The target was a DUF2125 domain-containing protein from Alcaligenaceae, possibly a single domain of it: MNDPAMNERRWRRRSLWLLPPLLLLTLYWSGHDSVARWLDGRELQPREVAAGTQALLGGAQWQLQQFAVLEPPAGRGWQPGSRAALAAFSVQVQSTDLPTRWRGCRIALHDAQGRTWLPAIAPALRLPRGTARGCVAAAHSGAASGAKVEIMEAFMVPADAAAPWSITVSIDAERPAYLRFAPPDPPG

The starting design was a 63-residue helical minibinder: SEIEKEVEKAYKKVKDDNDGDEIDIYDYFYILMQVKKYAKKKGMSVSDEELIKAVKKVIKRLQ

The site comprised target strands bearing Gln66, Ala68, Leu70, Leu86, Ala88, Met152 and Ala154, bordered by loops at Glu71–Pro73 and Leu125–Arg133 and by the Pro184–Gly188 tail. The binder's second helix laid Ile25, Tyr26 and Phe29 on the largely nonpolar strands, while its Asp21 and Asp27 formed salt bridges with target Arg126. All structures were predicted and all effects computed by comparing the modelled interfaces; nothing was measured. Each mutant was made from, and judged against, the best design so far, termed the template. Mutations always refer to the binder.

Combining Phe29His, Met33Gln and Asp48Phe was predicted to be harmful. The mutant could not be placed reliably on the target. In the template, Phe29 lay against eight target residues, including Leu70, Leu86 and Met152, a surface that probably suits polar histidine poorly, although the other mutations may have contributed.

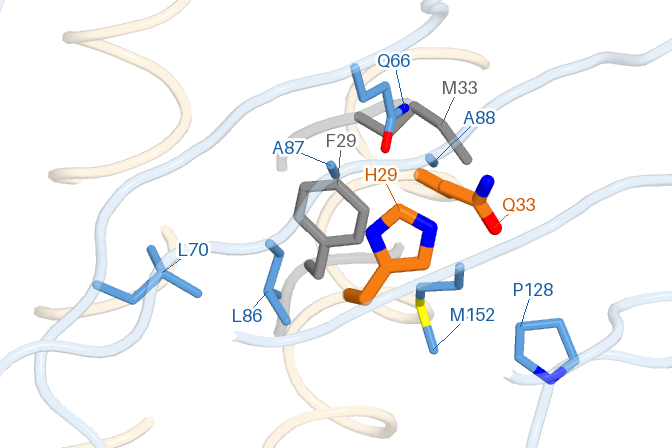
Phe29His and Met33Gln near target Gln66, Leu86 and Met152, with old side chains gray, new ones orange and target residues blue. These views use one predicted model apiece and draw its polar contacts as dashes; a bond that most other predictions lack is treated as absent in the text.

Phe29Leu with Met33Phe and Lys36Tyr was also predicted to do harm, leaving the binding mode uncertain. Met33 and Lys36 had rested on target Gln66 and Asp185, respectively. Leucine preserved the nonpolar character of position 29, so either the broad aromatic face mattered or the new rings farther along the helix fitted badly.

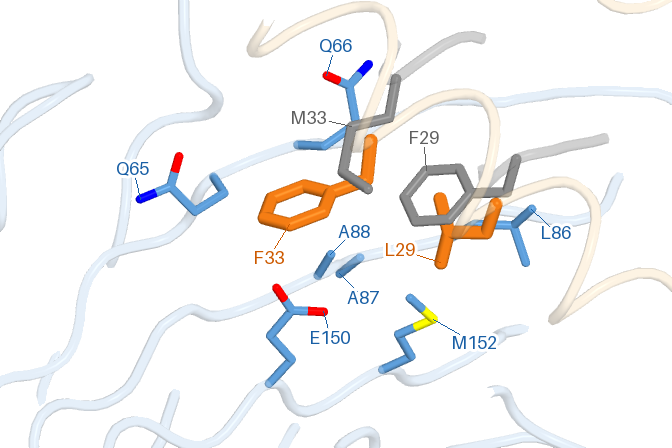
Phe29Leu and Met33Phe beside target Gln66, Leu86, Ala88 and Met152.

Leu32Phe alone was predicted to be harmless but brought no gain, and it was not kept. Leucine had grazed target Gln66, Ala68 and Leu70 from the second helix, whereas phenylalanine packed against Gln66 and Pro187. Added contact here was evidently not enough to improve the design.

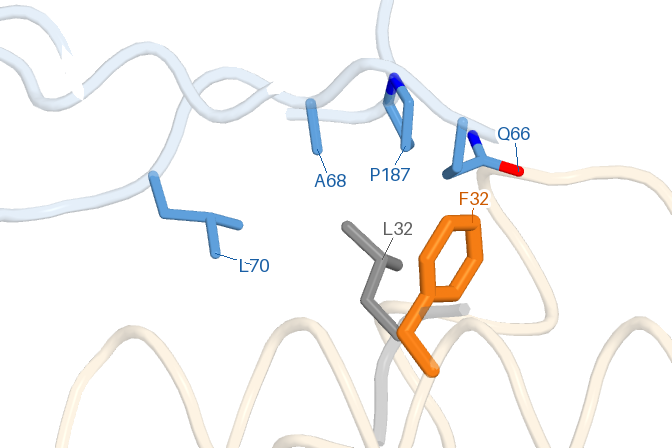
Leu32Phe with target Gln66, Ala68, Leu70 and Pro187.

The prediction for Asp24Arg, Lys36Met and Lys56Arg together was harmful, and no dependable complex emerged. Binder loop residue Asp24 had contacted target Leu125 and hydrogen-bonded to the backbone of Arg126. A long, positive side chain beside that arginine may have been unfavorable, but its effect was not isolated.

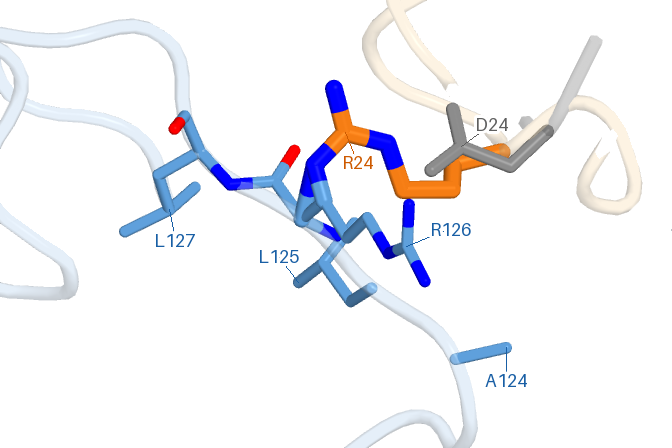
Asp24Arg beside the target loop from Ala124 to Leu127.

Tyr28Gln, Tyr30Trp and Lys56Arg were jointly predicted to be helpful and entered the template. Tyr30 had made no stable contact, but the larger tryptophan reached from the second helix to target Pro128. Gln28 retained only light contact with target Leu70, and Arg56, in the third helix, brushed target Glu71. Aromatic rings pack well on proline, making Trp30 a plausible but unproven source of the gain.

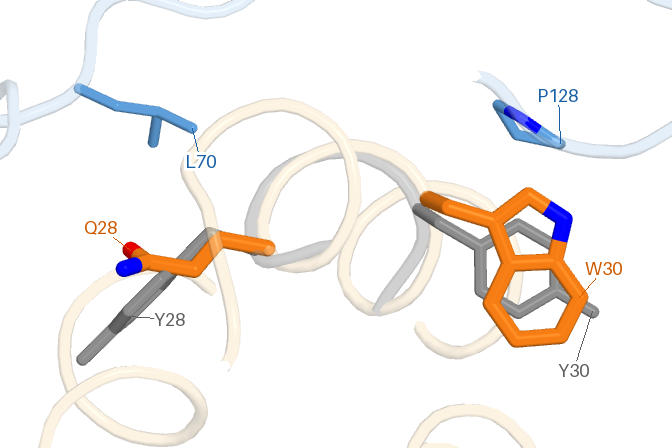
Tyr30Trp and Tyr28Gln with target Pro128 and Leu70.

A mutant carrying Asp17Ser, Ile25Val and Lys36Leu was predicted to be harmful. Its placement was too uncertain to reveal new contacts. Ile25 had nestled among target Leu70, Pro73, Ala84 and Leu86, and valine, one carbon smaller, may have filled that space less well.

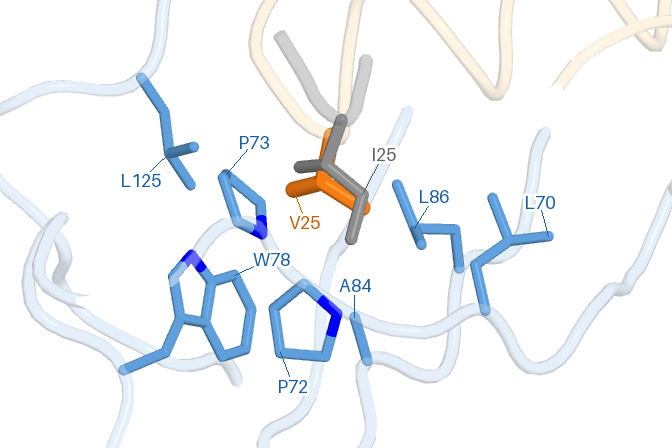
Ile25Val among target Leu70, Pro72, Pro73, Ala84 and Leu86.

Ile25Val recurred with Leu32Phe and Lys36Ser, and the predicted effect was again harmful. Val25 gained target Leu125 but lost Leu70, Phe32 rested on target Gln66 and Ala68, and Ser36 scarcely reached Gln66. Because Leu32Phe had been harmless in the earlier template, the two shortened side chains were the likelier causes.

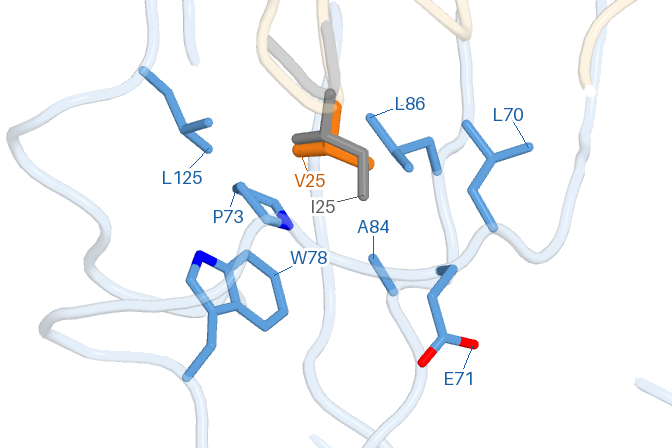
Ile25Val with target Leu70, Pro73, Leu86 and Leu125.

The single mutation Asp24Asn was predicted to be very helpful and was carried forward. Asparagine kept the hydrogen bond to the target Arg126 backbone, though not the packing on Leu125. Elsewhere, binder Trp30 gained target Met152 and binder Lys36 hydrogen-bonded to target Gln66, while binder Asn18 lost its bond to Arg126. A neutral amide may cost less to shield from water than a carboxylate, which would also fit the poor showing of charged arginine here.

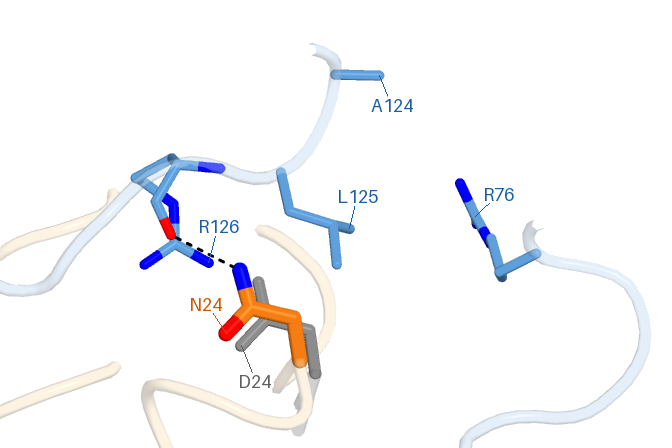
Asp24Asn beside target Ala124, Leu125 and Arg126.

Together, Asp17Tyr, Tyr26Trp and Lys37Ser were predicted to be very harmful. Tyr26 had sat among target Leu86, Leu125, Leu127, Pro128, Met152 and Ala154 and hydrogen-bonded to Arg133. Tryptophan occupied the same pocket but lost that bond and the Pro128 contact, suggesting a poorer fit for the bulkier ring. Binder position 17 still contacted target Arg129, and position 37 gave up only a marginal contact with target Gln65.

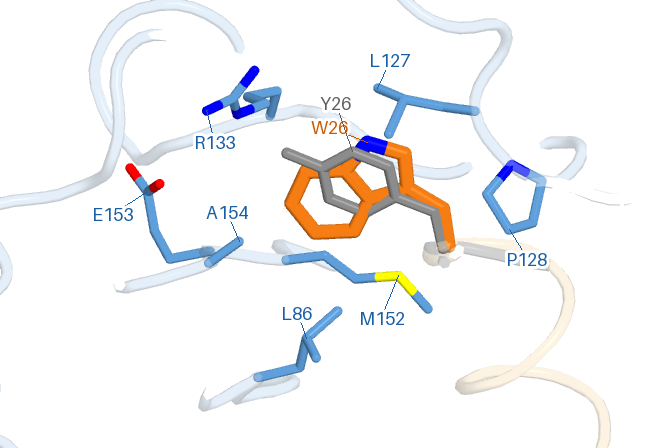
Tyr26Trp among target Leu86, Leu127, Pro128, Arg133 and Met152.

Leu32Phe, Lys36Arg and Arg56His made no appreciable predicted difference, so the template was unchanged. Phe32 packed on target Gln66 and Ala68, Arg36 traded a hydrogen bond with Gln66 for packing there and a salt bridge with target Asp185, and His56 lay against target Glu71. These fuller contacts did not explain why the set was merely harmless.

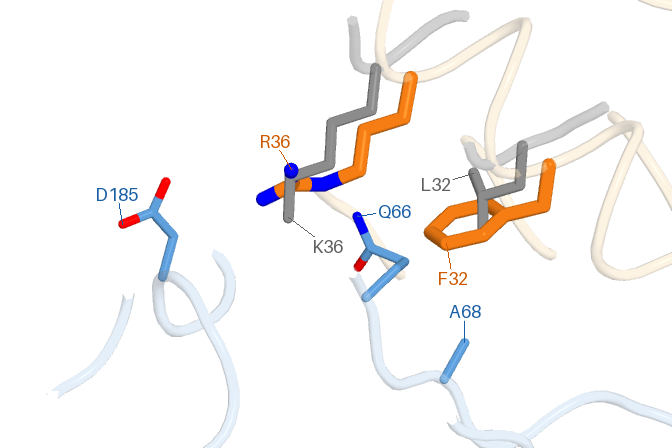
Lys36Arg and Leu32Phe with target Gln66, Ala68 and Asp185.

Pairing Val7Ile with Lys36Asn was predicted to be helpful, and both were retained. Position 7, in the first helix, had no stable target contact before or after, and Asn36 hydrogen-bonded to target Gln66 as lysine had. The contacts therefore left the gain unexplained, although a shorter side chain may lose less flexibility in forming such a bond.

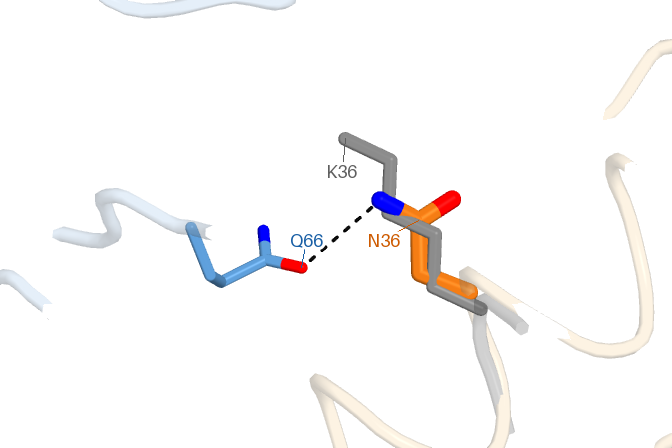
Lys36Asn beside target Gln66.

The loop mutations Asp21Met, Glu22Lys and Ser45Lys had a helpful predicted effect and joined the template. Met21 only skimmed target Arg126, as Asp21 had by this stage. The other two positions gained contacts, Lys22 through a backbone hydrogen bond to Arg126 and Lys45 by packing on target Gly188. Binder Asn36 lost its bond to Gln66 but, with Ala39, met target Pro187, while binder Lys40 bonded to the backbone of target Asp185. Binder Asp48 also no longer sat near the like charge of Asp185. Closer engagement of the tail may thus have contributed, though no single mutation could be credited.

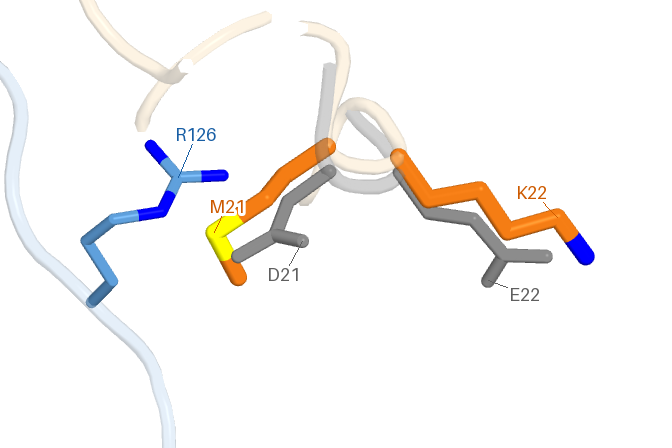
Glu22Lys and Asp21Met near target Arg126.

On its own, Lys40Trp was predicted to be harmful. Tryptophan, late in the second helix, lay against target Pro186 and Pro187 but gave up the hydrogen bond to the Asp185 backbone. Binder Met44, Asp48 and Leu51 also lost contacts with the tail, suggesting that the large ring displaced it.

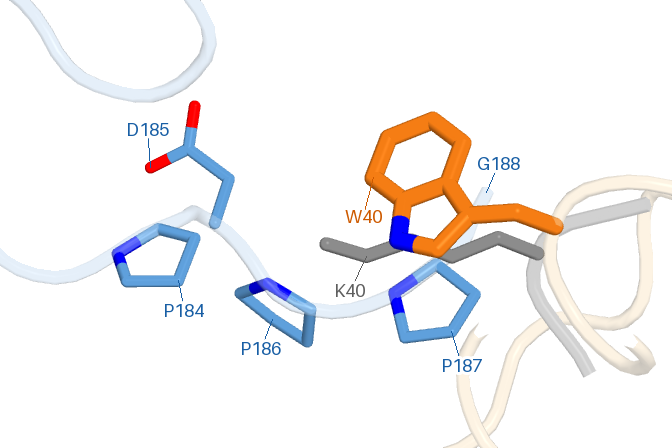
Lys40Trp with the target segment from Pro184 to Gly188.

A harmful effect was predicted for Met21Asp, Lys22Asp and Trp30Leu. All three positions kept their partners, with Leu30 still on target Pro128 and Met152, but binder Lys40 lost its bond to target Asp185. The smaller surface of leucine or the added negative charge could have been responsible; the contacts did not distinguish them.

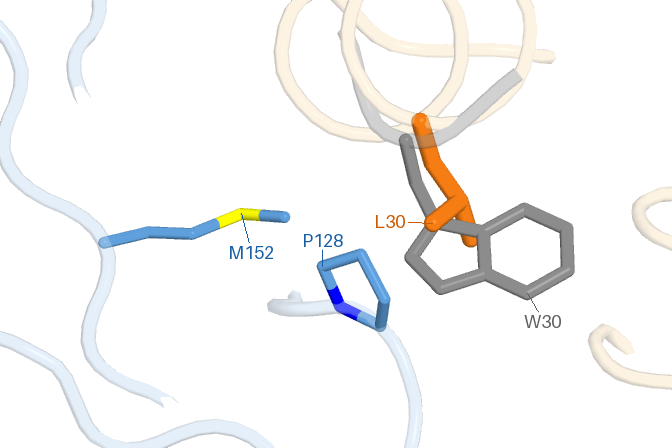
Trp30Leu beside target Pro128 and Met152.

Ile25Val combined with Lys45Glu was predicted to be very harmful. Valine held target Leu70 and Pro73 but lost Pro72 and Leu86. Glu45 no longer reached target Gly188, and binder Asn36 and Ala39 parted from Pro187. Both ends of the interface appeared to loosen, perhaps through an underfilled pocket and repulsion between glutamate and the acidic tail.

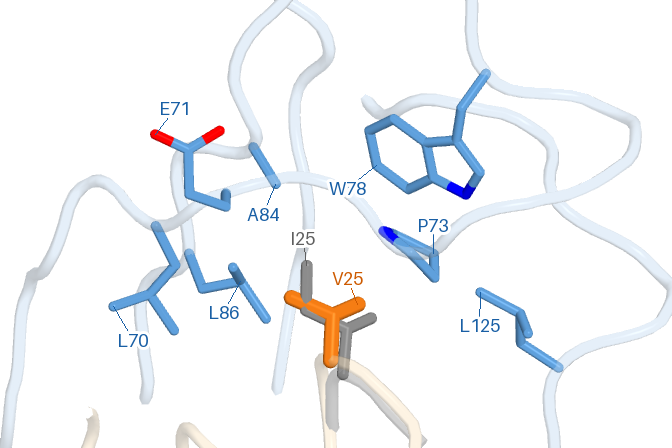
Ile25Val near target Leu70, Pro73, Ala84 and Leu86.

The best design carried Val7Ile, Asp21Met, Glu22Lys, Asp24Asn, Tyr28Gln, Tyr30Trp, Lys36Asn, Ser45Lys and Lys56Arg. Its interface was modelled with confidence and predicted to be far better than that of the starting design: SEIEKEIEKAYKKVKDDNDGMKINIYDQFWILMQVNKYAKKKGMKVSDEELIKAVRKVIKRLQ

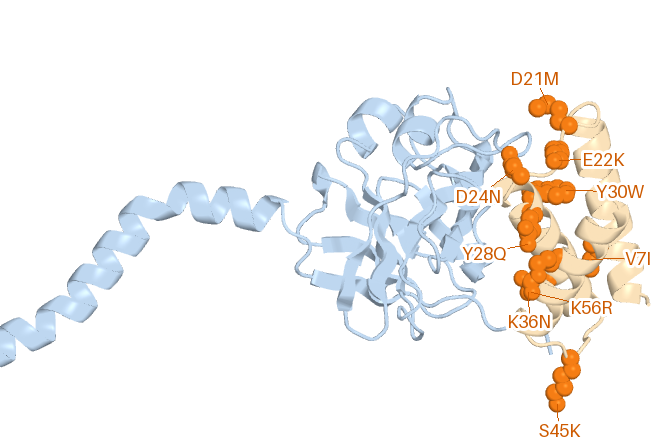
The final complex, with the target pale blue, the binder pale orange and side chains that differ from the start as orange spheres.

Overall, the predictions favored a binder helix with a nonpolar face: Ile25 against target Leu70, Pro72, Pro73 and Leu86, Tyr26 between the strands and the Leu125–Pro128 loop, Phe29 across the strands, and Trp30 on Pro128 and Met152. Around target Arg126, they favored a small neutral amide at binder position 24, the clearest single gain, in a design that kept the Asp27 salt bridge. Toward the target's tail, they preferred binder Asn36, Lys40 and Lys45, whereas extra bulk at position 32 offered no evident benefit. They argued directly against tryptophan at 40 and, from combined mutations only, against arginine at 24, valine at 25, tryptophan at 26, histidine or leucine at 29, leucine at 30 and glutamate at 45.